A nanobody against a Phd/YefM family antitoxin

The nanobody covers a stretch of beta strands, with neighbouring loops and helices, on an antitoxin from a type II toxin-antitoxin system. This surface mixes hydrophobic side chains with lysine and arginine. All structures and outcomes here are predictions from a structural model and have not been verified by experiment.

Target sequence: MKITQTRVKQYNSTYKTVISVDGIPICITRSNKRASDIVSYLSGYEVEINDGKLKKQLDKIRVGK

Starting nanobody: QVQLVQSGGGLVQAGGSLRLSCAASVRLSDILEMGWYRQAPGKQRELVADIYLFGGTDYADSGKGRFTISRDNAKNTVYLQMNRLKPEDTAVYYCHALPIANMEEYAWGQGTQVTVSS

Co-folded model of the target and the binder:
Amino acid sequence: MKITQTRVKQYNSTYKTVISVDGIPICITRSNKRASDIVSYLSGYEVEINDGKLKKQLDKIRVGK
Amino acid sequence: QVQLVQSGGGLVQAGGSLRLSCAASVRLSDILEMGWYRQAPGKQRELVADIYLFGGTDYADSGKGRFTISRDNAKNTVYLQMNRLKPEDTAVYYCHALPIANMEEYAWGQGTQVTVSS
Repeated sequence: MKITQTRVKQYNSTYKTVISVDGIPICITRSNKRASDIVSYLSGYEVEINDGKLKKQLDKIRVGK
Repeated sequence: QVQLVQSGGGLVQAGGSLRLSCAASVRLSDILEMGWYRQAPGKQRELVADIYLFGGTDYADSGKGRFTISRDNAKNTVYLQMNRLKPEDTAVYYCHALPIANMEEYAWGQGTQVTVSS
């Protein structure tokens, strides 16, 4: 599983981070901490994901590996 | 190219409700992010709400607790339910989307006028 991060410029000249797994975009966030937590979670570390809907999707990706 | 078609605006009295619709020309599963910005006369366009492919939402403080963004995948449509409307919510509301196929630029809808009278 290859996890990548890509920046997307917003209307107000700030950025969001897109997280992709094996080249497929799976989520986007404006929080650097949230992006890091998601990457760590997908990599198998014990990190708390406080968004139940997002966590369910991340769990599908981890298990489907 | 993703096309976004908006509907559901109009004139409403303060305290009333409206639901805005934004229909996409592609499946919502092919869109990483959808949402609304709004622009009042003489002001800059500002975020209202965003909804993301696998759930999750962001709301601007101005509408938090009153506005709800949701999606209907079968209809390729995202909704903004606006409750307890105030005259300050008067603006043109623009739908936007970030398609997975082209993450370098957002697509925008045509705009929908919302007018809240006191």

Residues are numbered sequentially along each chain, not by an antibody scheme. Each round mutates the nanobody and compares the result with the parent sequence, the best design up to that point.

The first round changes Leu32 to Pro in CDR1, and predicted binding is reduced. Leucine lies against the target's Val18, Pro25, Cys27 and Ile28, whereas the proline variant cannot be placed reliably. Proline probably offers this hydrophobic patch too little reach, and may distort the loop.

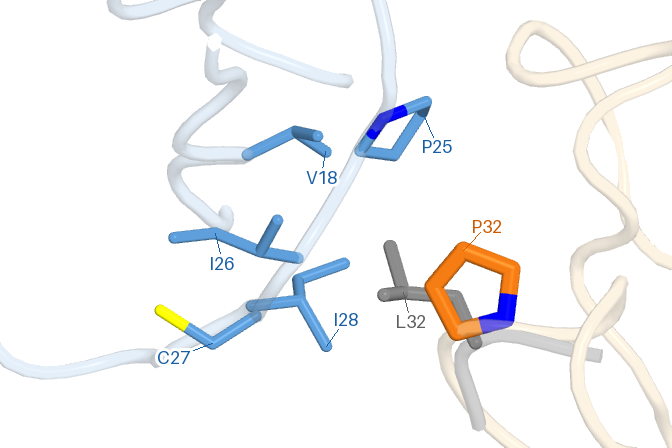
Leu32 to Pro near target Val18, Pro25, Cys27 and Ile28, with the old side chain gray, the new one orange and target residues blue. Only one of the repeated predictions is pictured each time, with dashes for its possible hydrogen bonds; the text follows the consensus of the predictions, so the two can differ.

Changing Tyr52 to Glu in CDR2 improves predicted binding and is carried forward. Tyrosine hydrogen-bonds to target Lys16 and rests on Ile28. Glutamate only grazes target Cys27 and Ile28, while the binder's Glu33 gains contact with Ile28. Removing the ring may help neighbours settle, but the contacts do not clearly explain the gain.

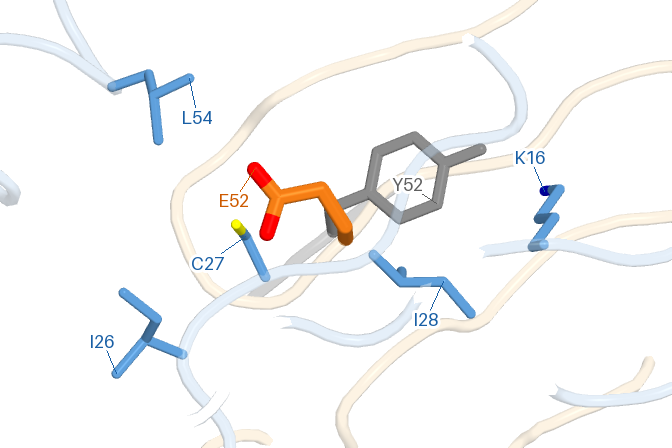
Tyr52 to Glu near target Lys16, Cys27 and Ile28.

With Phe54 to Leu, also in CDR2, predicted binding is improved and the parent sequence is updated. Phenylalanine leans on target Gln57; leucine also reaches Cys27 and the target's own Leu54, apparently fitting better between strand and helix. The binder's Leu53 picks up target Ile26, though its Leu98 leaves target Val8.

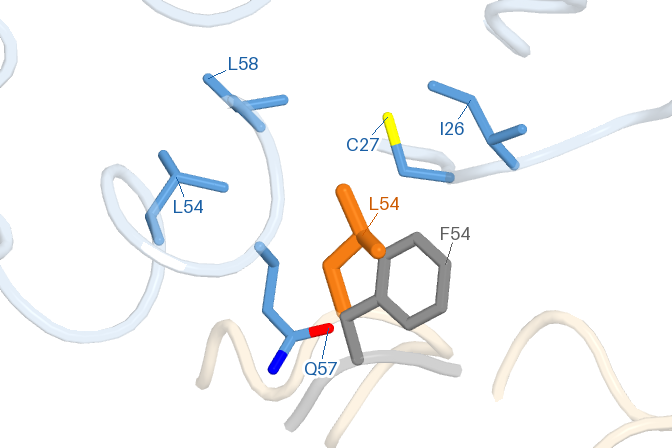
Phe54 to Leu near target Cys27, Leu54 and Gln57.

The next round pairs Leu32 to Ile with Ile100 to Leu in CDR3. Predicted binding is improved, and both are kept. Position 32 still meets target Val18, Cys27 and Ile28, and position 100 still meets Pro25. The new contacts arise elsewhere: binder Leu47 with target Arg30, Glu52 with Cys27, and Leu54 with Ile26. A subtle reseating is plausible, but neither mutation can be credited alone.

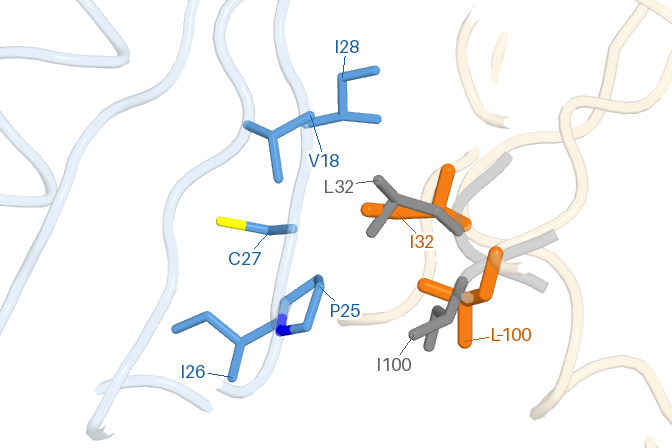
Leu32 to Ile and Ile100 to Leu near target Val18, Pro25, Cys27 and Ile28.

Reverting Leu54 to Phe greatly reduces predicted binding. In the parent sequence, leucine now fills a pocket formed by target Ile26, Cys27, Leu54, Gln57 and Ile61. The ring misses Ile61, and binder Ile32 and Glu52 lose target Cys27. Despite some new contacts elsewhere, a flat, bulky side chain seems to fit poorly.

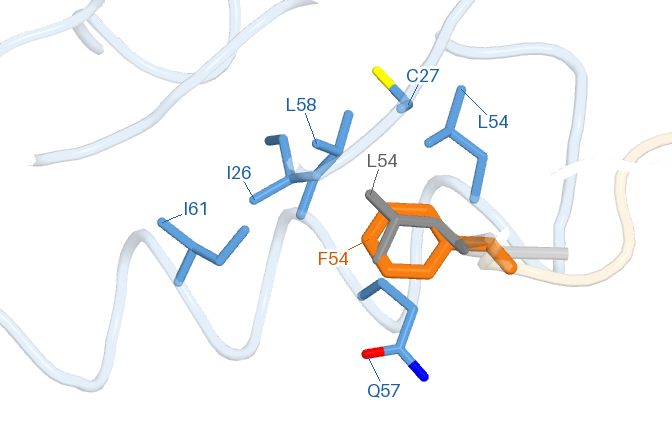
Leu54 to Phe near target Ile26, Cys27, Leu54, Gln57 and Ile61.

Asp50 to Gly and Gly55 to Leu come together in CDR2, and predicted binding is sharply reduced. Glycine gives up the salt bridge from Asp50 to target Lys16. Gly55 only brushes target Asp51 and Lys53, whereas leucine meets Ile26 and Gln57. The nanobody shifts, and its Ile32 leaves target Val18 and Cys27. The lost charge, the added bulk or both could be responsible.

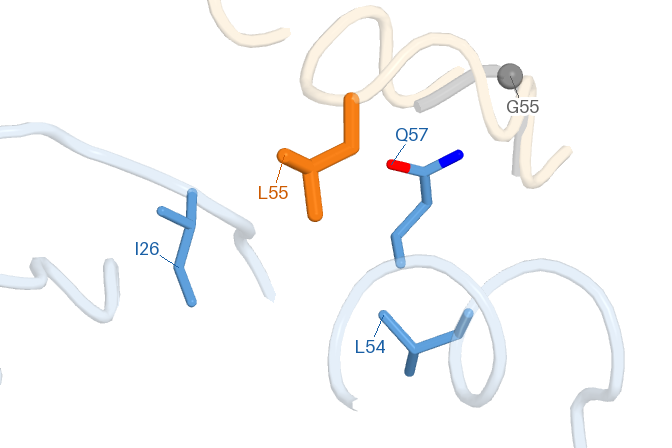
Gly55 to Leu near target Ile26, Leu54 and Gln57, with the old binder laid onto the new pose.

For Leu54 to Asn, predicted binding is reduced. Asparagine makes only light contact with the pocket that leucine fills, and binder Leu53 loses target Ile26. Although binder Glu52 gains a hydrogen bond to the backbone of target Ile28, a polar amide appears a poor substitute among these largely nonpolar walls.

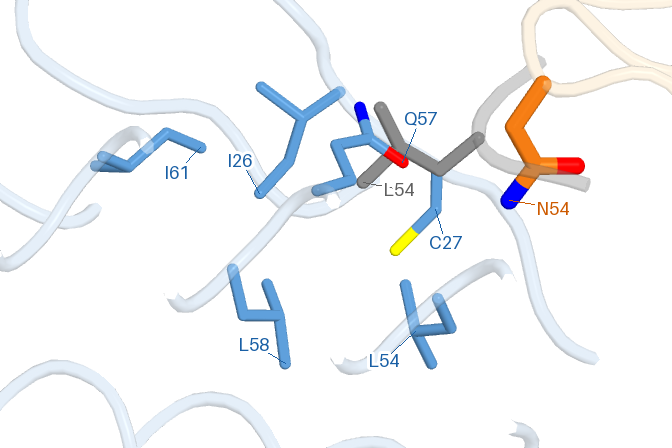
Leu54 to Asn near target Ile26, Cys27, Leu54 and Gln57.

Next door, Leu53 to Ile brings a large reduction in predicted binding. Leucine rests against target Ile26, while isoleucine merely skims Ile26 and Cys27. Binder Glu52 also loses target Cys27, and binder Leu54 loses Ile61. Branching closer to the backbone may unsettle this whole part of CDR2.

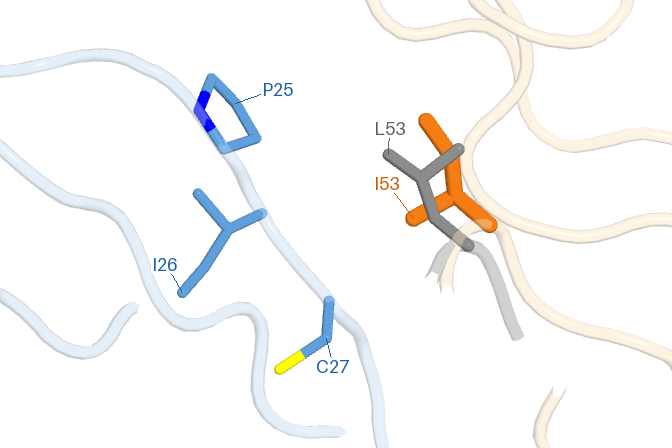
Leu53 to Ile near target Pro25, Ile26 and Cys27.

When Glu52 to Leu is combined with Tyr59 to Gln, both in CDR2, predicted binding is strongly reduced. In the parent sequence, Glu52 contacts target Cys27 and Tyr59 lies at the fringe of Arg30. The double mutant has no dependable placement, so the two effects cannot be separated.

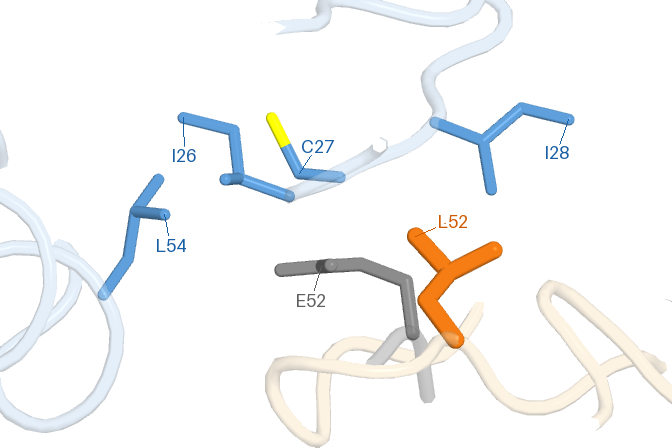
Glu52 to Leu near target Ile26, Cys27 and Ile28.

Leu54 to Ile leaves predicted binding much reduced. Isoleucine keeps most of leucine's partners but falls short of target Ile61, and binder Ile32 trades target Val18 for Pro25. Since the two side chains are isomers, the pocket seems to discriminate by shape.

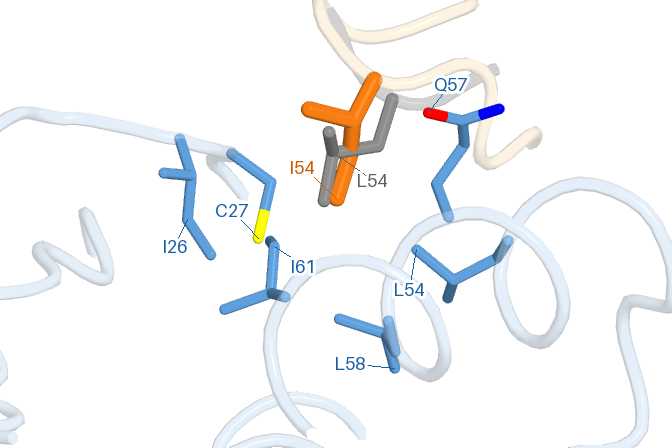
Leu54 to Ile near target Ile26, Cys27, Leu54, Gln57 and Ile61.

Changing Glu33 to Arg in CDR1 also reduces predicted binding heavily. Glutamate lies against target Ile28 and forms a salt bridge with Lys16. With arginine, the model finds no trustworthy arrangement, probably because a positive charge now faces the lysine.

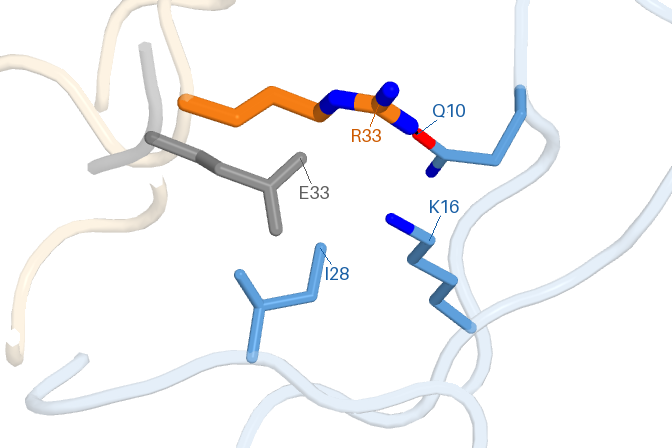
Glu33 to Arg near target Gln10, Lys16 and Ile28.

With Tyr106 to Val in CDR3, predicted binding is improved, giving a new parent sequence. Tyrosine hydrogen-bonds to target Gln10 and Lys16 and lies against Gln10 and Tyr11; valine retains only Tyr11. However, binder Glu104 now meets target Val8 and hydrogen-bonds to the backbone of Lys9. The smaller residue may let CDR3 approach this strand more closely.

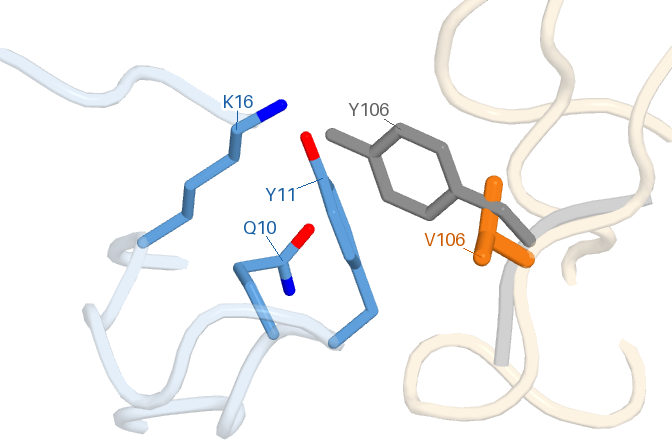
Tyr106 to Val near target Gln10, Tyr11 and Lys16.

On this new background, Leu54 to Phe again reduces predicted binding greatly. Leucine's contacts now extend to target Leu58, while the phenylalanine variant cannot be positioned with confidence. This agrees with a pocket ill suited to a ring.

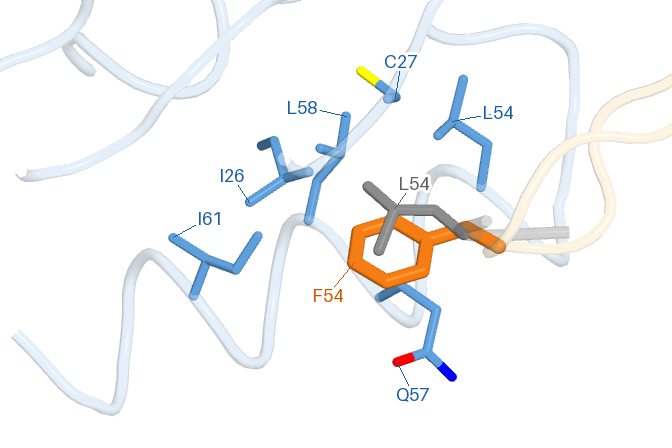
Leu54 to Phe near target Ile26, Cys27, Leu54, Leu58 and Ile61.

Leu54 to Ile is likewise repeated, and predicted binding is reduced. Isoleucine holds target Ile26, Cys27, Leu54 and Gln57 but misses Leu58 and Ile61. Leucine's more distant fork probably reaches the helix better.

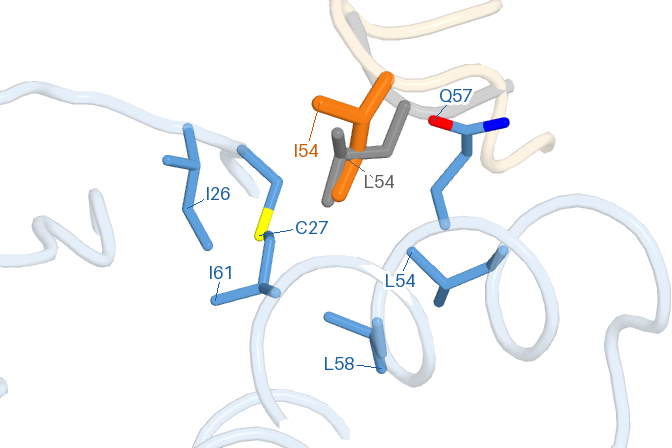
Leu54 to Ile near target Leu54, Gln57, Leu58 and Ile61.

Reverting Glu52 to Tyr causes a steep reduction in predicted binding. Glutamate sits against target Cys27, and tyrosine yields no reliable complex. Glutamate may suit the limited space or the positive charges nearby, although it shows no salt bridge of its own.

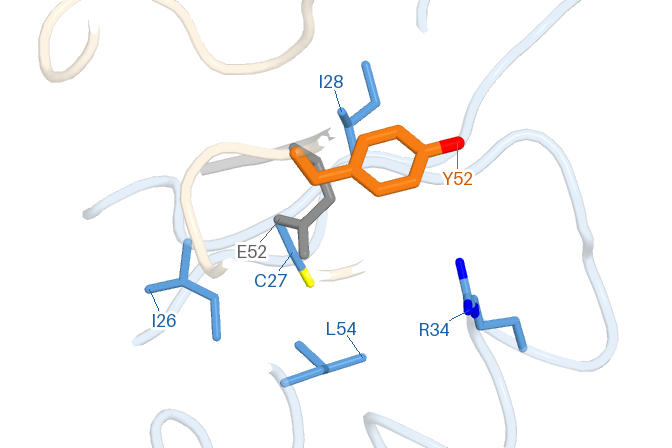
Glu52 to Tyr near target Cys27, Ile28 and Arg34.

For Glu33 to Tyr, predicted binding is greatly reduced. Tyrosine still lies against target Lys16 and Ile28 and adds a hydrogen bond to Gln10, but the salt bridge is gone. Binder Glu104 also loses target Val8 and Lys9, and binder Leu54 loses Leu58. Together with the arginine result, this suggests that the negative charge matters.

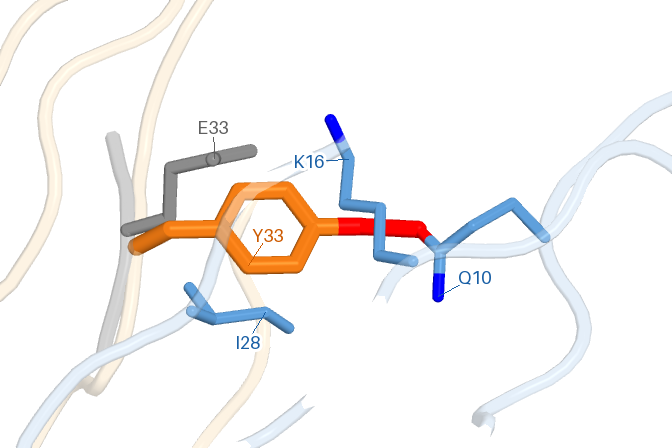
Glu33 to Tyr near target Gln10, Lys16 and Ile28.

The best design carries Leu32 to Ile, Tyr52 to Glu, Phe54 to Leu, Ile100 to Leu and Tyr106 to Val. Its interface is modelled with confidence, and its predicted binding is greatly improved over the start.

Final nanobody: QVQLVQSGGGLVQAGGSLRLSCAASVRLSDIIEMGWYRQAPGKQRELVADIELLGGTDYADSGKGRFTISRDNAKNTVYLQMNRLKPEDTAVYYCHALPLANMEEVAWGQGTQVTVSS

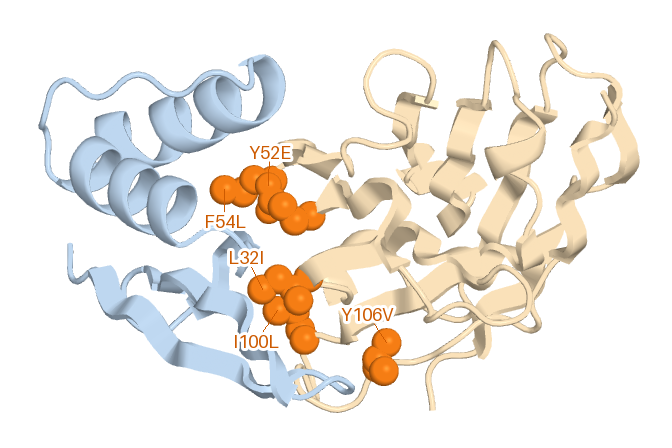
The final complex, with the target pale blue, the binder pale orange and side chains that differ from the start as orange spheres.

The predictions favor a binder that joins well-shaped aliphatic contacts to acidic side chains. Position 54 calls for leucine, reaching from target Ile26 and Cys27 to the helix bearing Leu54, Gln57, Leu58 and Ile61. Leucine at 53 covers target Ile26, and an aliphatic residue at 32 covers Val18, Cys27 and Ile28. Binder Glu33 and Asp50 pair with target Lys16, and Asp58 with Arg30, though only Glu33 is tested alone. Glutamate is preferred to tyrosine at 52. In CDR3, Leu100 meets target Pro25, and the small Val106 meets Tyr11 while Glu104 bonds to the neighbouring strand.

The model disfavors proline at 32, arginine or tyrosine at 33, isoleucine at 53, and phenylalanine, isoleucine or asparagine at 54. It also disfavors glycine at 50 combined with leucine at 55, and leucine at 52 combined with glutamine at 59. On this surface, a side chain's own hydrogen bond appears to count for less than how well it lets its neighbours fit.